Client: What is the target, and where does the binder sit?

Consultant: It is an Enterococcus DUF2187 domain-containing protein, or possibly one domain of it. The modelled site is a group of strands with neighboring loops and helical residues, contacted by a minibinder's first two helices.

Client: The target sequence is: MNSKTFGYKLTVPLFASEKFAVGSKVAFPYENSHHEGTIETMMNNSAVVKISQSPSKALIDYKTVISYKKLTCVE

The starting binder is: SEDLEDEAILAIETIIDGARFVARREGDPEAVERVVRHGLENVADALSEGLKSPEFRRRFRRLERNLRRRVAAILEEIRRRRRRRR

The two are predicted to dock like this:
Amino acid sequence: MNSKTFGYKLTVPLFASEKFAVGSKVAFPYENSHHEGTIETMMNNSAVVKISQSPSKALIDYKTVISYKKLTCVE
Amino acid sequence: SEDLEDEAILAIETIIDGARFVARREGDPEAVERVVRHGLENVADALSEGLKSPEFRRRFRRLERNLRRRVAAILEEIRRRRRRRR
Repeated sequence: MNSKTFGYKLTVPLFASEKFAVGSKVAFPYENSHHEGTIETMMNNSAVVKISQSPSKALIDYKTVISYKKLTCVE
Repeated sequence: SEDLEDEAILAIETIIDGARFVARREGDPEAVERVVRHGLENVADALSEGLKSPEFRRRFRRLERNLRRRVAAILEEIRRRRRRRR
């Protein structure tokens, strides 16, 4: 049996599923600066995050892959 | 290992989509190269345990080569558009 994401091809580890979900607001370092975004896809070791706050206006709505190790929940 | 390869594929497609997004928004080859470099660094870090496997590392390098060919096409399109404006 796979983890709690039964039926999906990609396994999401329990520690990540206890802290994060699709739609979670998260913070992470990117290009040596603080960025915030929303999780769009959860994968085994990482999530796809859409940037919503950045020092660079050009990165708003940009999507990238961030390791769970670098993500922090934002209330 | 199927999960790791699927994750790598999804991550690579995300980097490509991101490169296209930046290309459309800025039209700047350096900006595209920067986001691709950072994307690959983040993915390699996230998959670092998996990359200890020679078999997965070889498959990841193949995905990376494919990404670089697709990025080169994006960069060439930027350069072609700049030539037409001049």

How are substitutions judged?

Consultant: Each trial is compared with the incumbent, the best design so far. All structures and effects come from comparing computed models and their interface scores, not from measurement.

Client: What does D3A+D6R do to the binder?

Consultant: It is predicted to be harmless, and the starting design stays. Binder A3 gives up the aspartate's hydrogen bond to target T11, while R6 rests against target Y8. The changes may offset each other, or both may matter little.

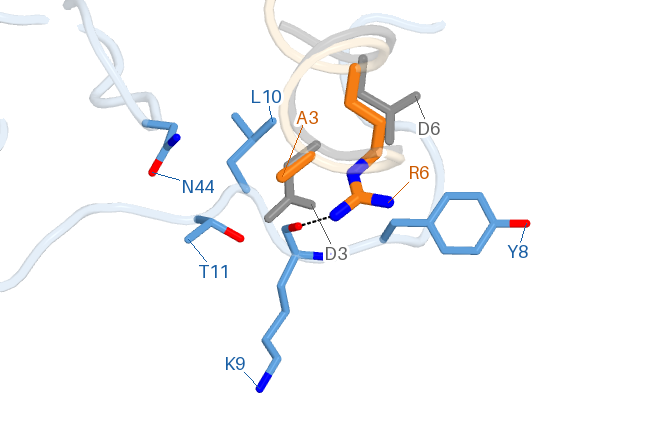
D3A+D6R near target Y8 and T11, with old side chains gray, new ones orange and target residues blue. Only one of the repeated predictions is pictured each time, with dashes for its possible hydrogen bonds; only those that persist from model to model count as bonds in the text.

Client: What about E7K+R25Y+E26R+R34Q?

Consultant: It is far inferior by the score, with no reliable placement of the binder. In the incumbent, E7 hydrogen-bonds to target N45 and S46, R25 to the backbone of target A58 and I60, and R34 pairs with target E31. All those side chains are replaced together, so blame cannot be assigned.

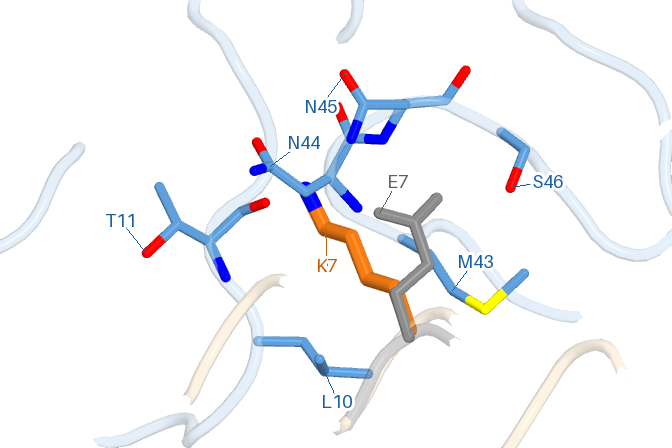
E7K overlaid on the earlier pose, near target M43, N44, N45 and S46.

Client: And R25M+D45G?

Consultant: This is predicted to impair binding severely, and the model finds no convincing arrangement. Methionine cannot donate the hydrogen bonds of binder R25. Glycine removes the salt bridge to target K70 and may loosen the second helix.

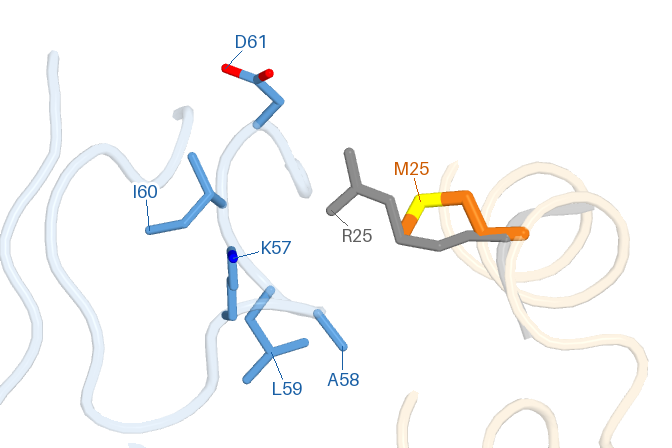
R25M superimposed on the earlier pose, beside target K57, A58 and I60.

Client: How does R34Q+H38F fare?

Consultant: The modelled interaction is essentially unchanged, so the incumbent stands. Binder Q34 loses the salt bridge to target E31. Whereas H38 lies against target Y30 and E31, F38 meets F28, Y30 and I66, and that nonpolar contact may compensate.

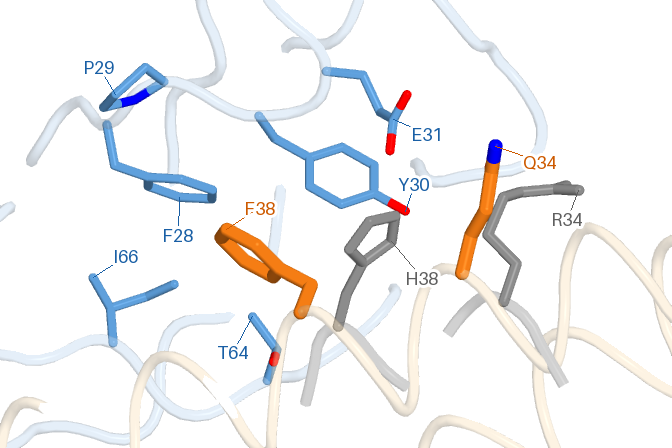
R34Q+H38F with target F28, Y30, E31 and I66.

Client: What comes of V22M+G50P?

Consultant: It is predicted to improve binding and becomes the incumbent. Binder M22 leans on target Y62, as valine does, and its longer, flexible side chain may fit the ring better. Position 50 has no consistent target contact either way, so the contacts do not settle the cause.

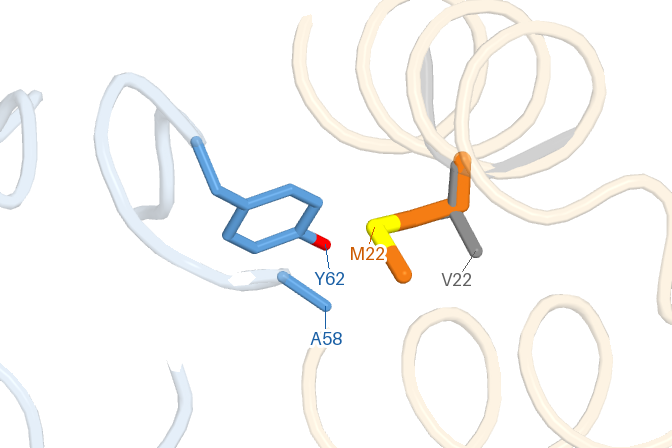
V22M beside target A58 and Y62.

Client: Suppose we make E7K+R25Q+N42S+P50N.

Consultant: That is computed to be highly unfavorable, leaving the binder's position uncertain. It replaces both hydrogen-bonding residues, E7 and R25, along with the new proline and binder N42, which only grazes the target around V65. Their separate effects are unknown.

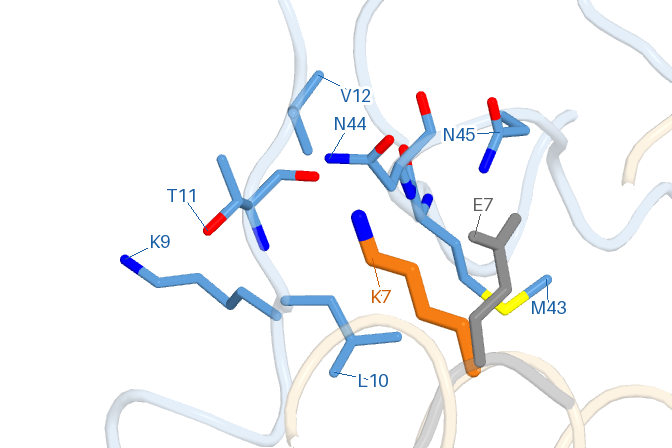
E7K placed on the earlier pose, near target M43, N44 and N45.

Client: What happens with T14V+H38R?

Consultant: The modelled interaction gets stronger, and both substitutions carry forward. Binder V14 keeps threonine's contacts with target V48, T64 and V65, but swaps a hydroxyl for a methyl, which plausibly suits this largely nonpolar patch. R38 turns histidine's hydrogen bond with target E31 into a salt bridge. Either could be responsible.

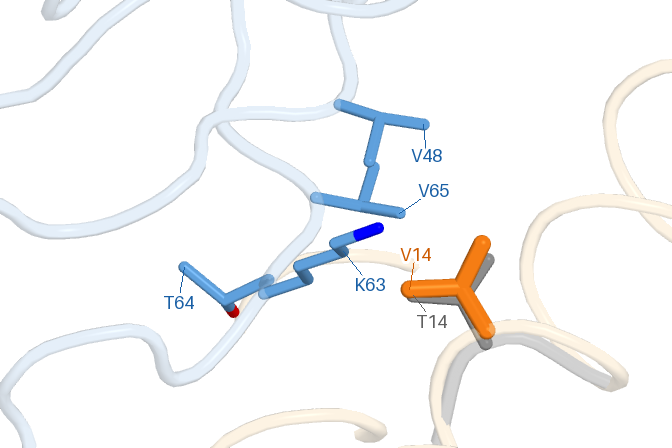
T14V among target V48, K63, T64 and V65.

Client: And E7H+N42Y?

Consultant: The pair is predicted to be very harmful. Binder H7 hydrogen-bonds to the backbone of target N44 but loses glutamate's bonds to N45 and S46. Binder Y42 reaches target Y30, I66 and the P29 backbone. Those additions apparently cannot replace the lost network, though the bulky tyrosine could itself be costly.

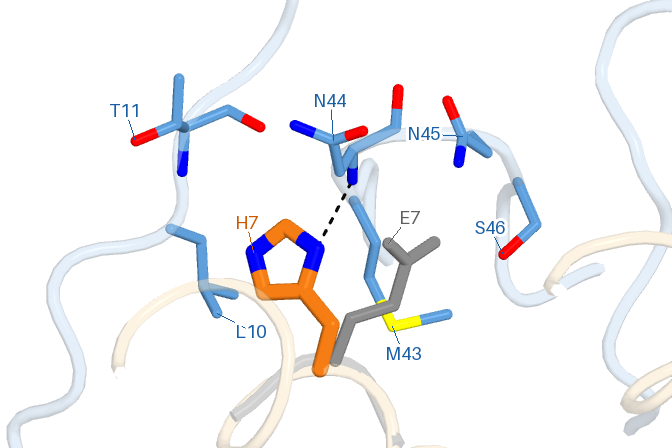
E7H next to target M43, N44, N45 and S46.

Client: Where does L4D+A11S leave us?

Consultant: Level by the score, with the same incumbent. Binder D4 trades leucine's contact with target N44 for hydrogen bonds to N44 and N45, while S11 has less contact with target V65 than alanine. Extra hydrogen bonds need not bring a net gain, perhaps because water already satisfies those groups.

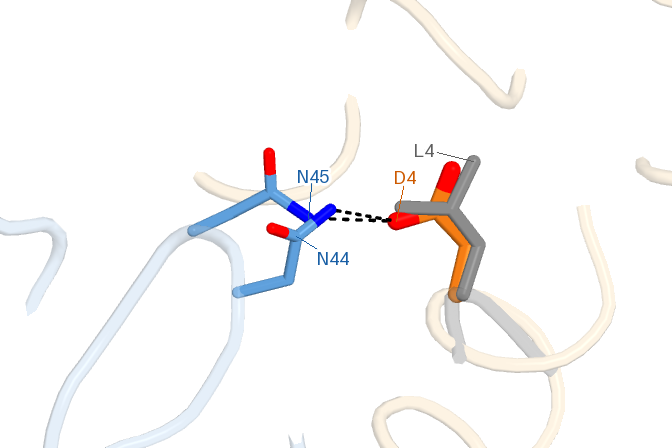
L4D alongside target N44 and N45.

Client: What about D3P+E7F+A11I+G18I?

Consultant: The modelled interaction gets much weaker, and no dependable pose emerges. Phenylalanine cannot reproduce the hydrogen bonds of binder E7. The isoleucines also add bulk where small residues face target V65 and Y62, so crowding may contribute.

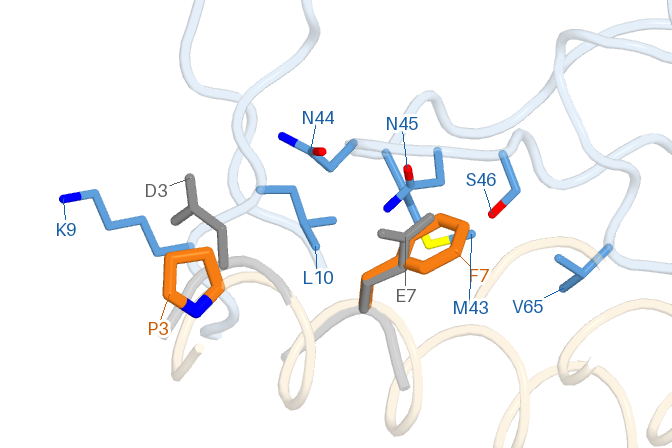
D3P and E7F mapped onto the earlier pose, near target K9, N45 and S46.

Client: How does D3A+G39D+E41R+R59S compare?

Consultant: It is superior by the score and takes over as incumbent. Where glycine makes no steady contact, binder D39 hydrogen-bonds to target Y30, Y62 and T64, whose hydroxyls suit a carboxylate. That is the likeliest cause, although it is not isolated: A3 loses the bond to target T11, and binder positions 41 and 59 make no lasting contact. Binder D45 also loses its salt bridge to target K70, so that pairing looks dispensable.

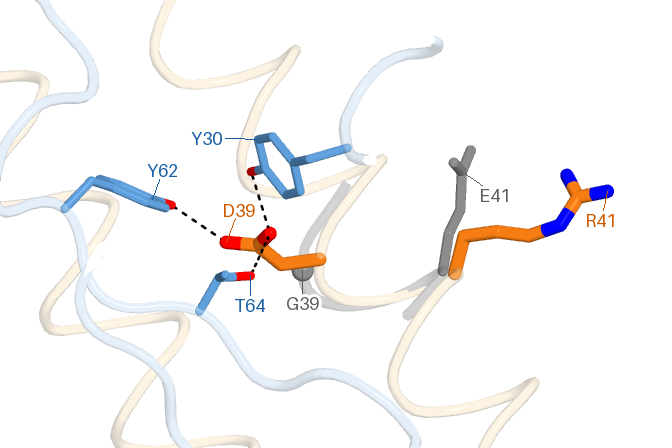
G39D and E41R, shown with target Y30, Y62 and T64.

Client: What is the effect of A19G+N42K?

Consultant: It is predicted to impair binding greatly. Binder position 19 only brushes target Y62 before and after, and K42 loses asparagine's light contacts. Farther away, binder E2, L4 and D6 lose contacts with target K9 and N44. The local changes hardly explain such a drop; glycine may destabilize the helix, or lysine may sit poorly near target K70.

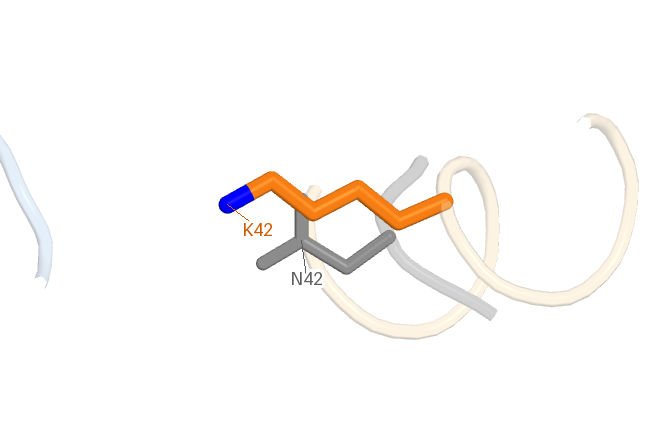
N42K with the old binder laid onto the new pose, and no target residue close enough to draw.

Client: And L10I+R34H+V43D+A46N?

Consultant: Together they are computed to be neutral and are not kept. Binder I10 preserves contact with target Y8 and M43, H34 hydrogen-bonds to target E31 in place of the salt bridge, and N46 stays against target S67. Binder D43 largely loses valine's contact with target V65, without an evident overall cost.

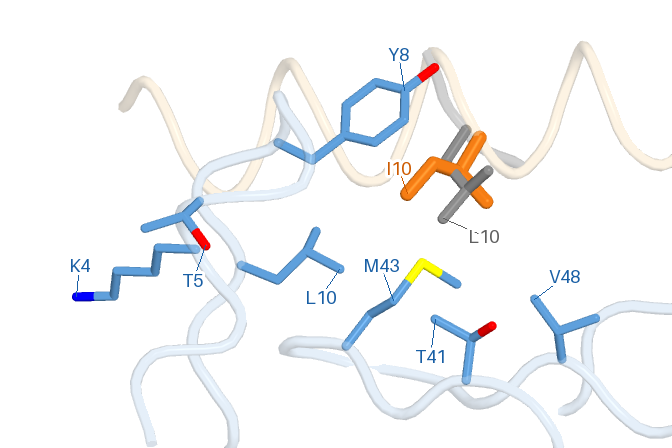
L10I near target Y8, L10 and M43.

Client: What does E7R+E26L give?

Consultant: A design far inferior by the score. Binder L26 still meets target A58, but R7 retains only the contact with target M43 and loses the hydrogen bonds to N45 and S46. Glutamate can accept bonds from backbone NH groups, whereas arginine's side chain is a donor, which points to position 7 as the probable cause.

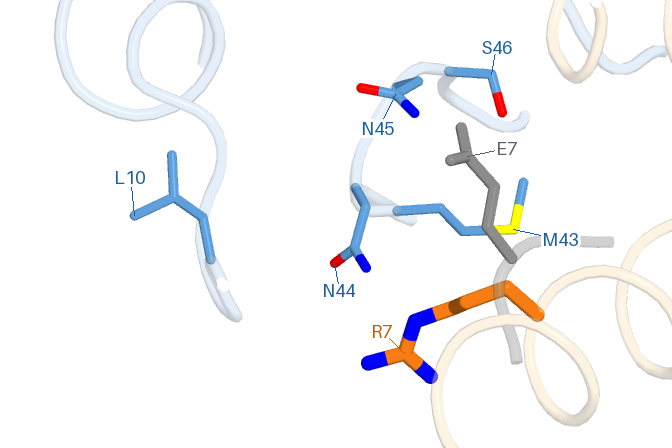
R7 from E7R, with target M43, N44, N45 and S46.

Client: How about D17A+F21R?

Consultant: It is predicted to be harmless, leaving the incumbent in place. Binder position 17 has no regular target contact. R21 keeps phenylalanine's contacts with target D61 and Y62, and takes over the backbone hydrogen bonds to target A58 and I60 from binder R25. One arginine seems to stand in for the other.

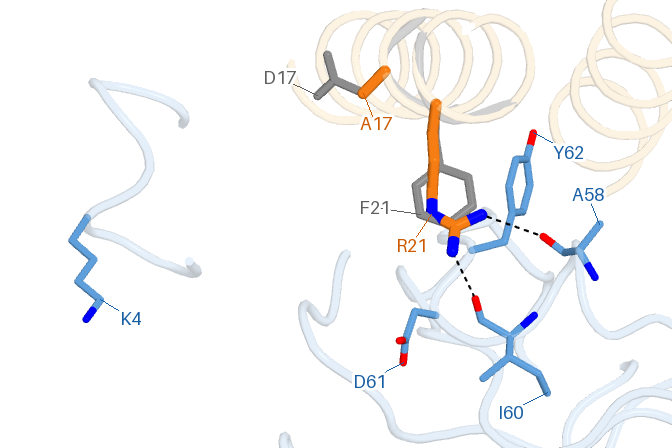
D17A+F21R with target A58, I60, D61 and Y62.

Client: And F21P+D39E?

Consultant: This is computed to be unfavorable. Binder P21 loses the contacts with target D61 and Y62, and may distort the first helix, since binder V14, M22 and R25 also lose contacts. E39 keeps the hydrogen bonds to target Y30, Y62 and T64, making proline the likelier culprit.

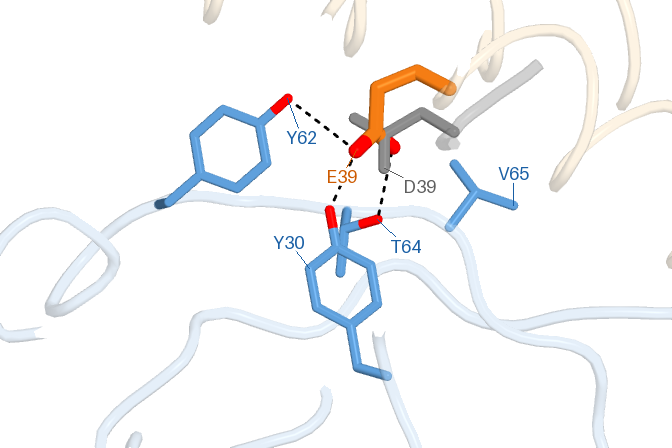
D39E facing target Y30, Y62 and T64.

Client: Which design is best overall?

Consultant: The one carrying D3A+T14V+V22M+H38R+G39D+E41R+G50P+R59S. It is far superior to the start by the score, with a confidently predicted interface: SEALEDEAILAIEVIIDGARFMARREGDPEAVERVVRRDLRNVADALSEPLKSPEFRRSFRRLERNLRRRVAAILEEIRRRRRRRR

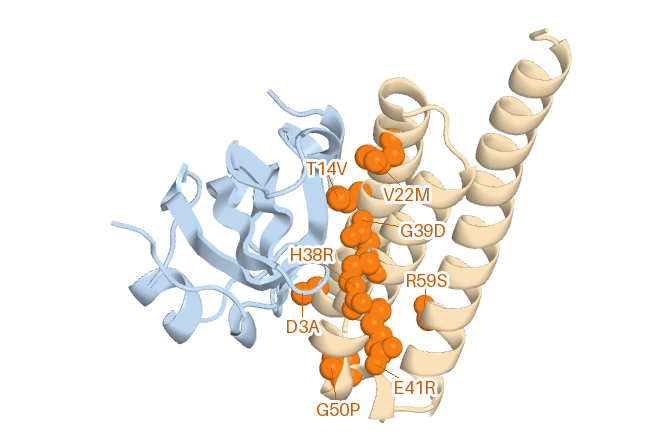
The final complex, with the target pale blue, the binder pale orange and side chains that differ from the start as orange spheres.

Client: So what does this target want from a binder?

Consultant: The predictions favor glutamate at binder position 7 for target N45 and S46, a carboxylate at 39 for target Y30, Y62 and T64, and an arginine reaching the backbone of target A58 and I60, from position 25 or possibly 21. Between these, they favor nonpolar contact: leucine or isoleucine at 10 against target M43, valine at 14 against target V48 and V65, and a long or aromatic side chain at 21 with methionine at 22 against target Y62. Arginines at 34 and 38 suit target E31, though alternatives are tolerated.

They disfavor basic or aromatic replacements for binder E7, removing R25 without a substitute, and proline at 21. Binder N42 is also safer left alone, since every trial changing it is predicted to be very harmful. These preferences are inferred from combined substitutions, so no individual effect is certain.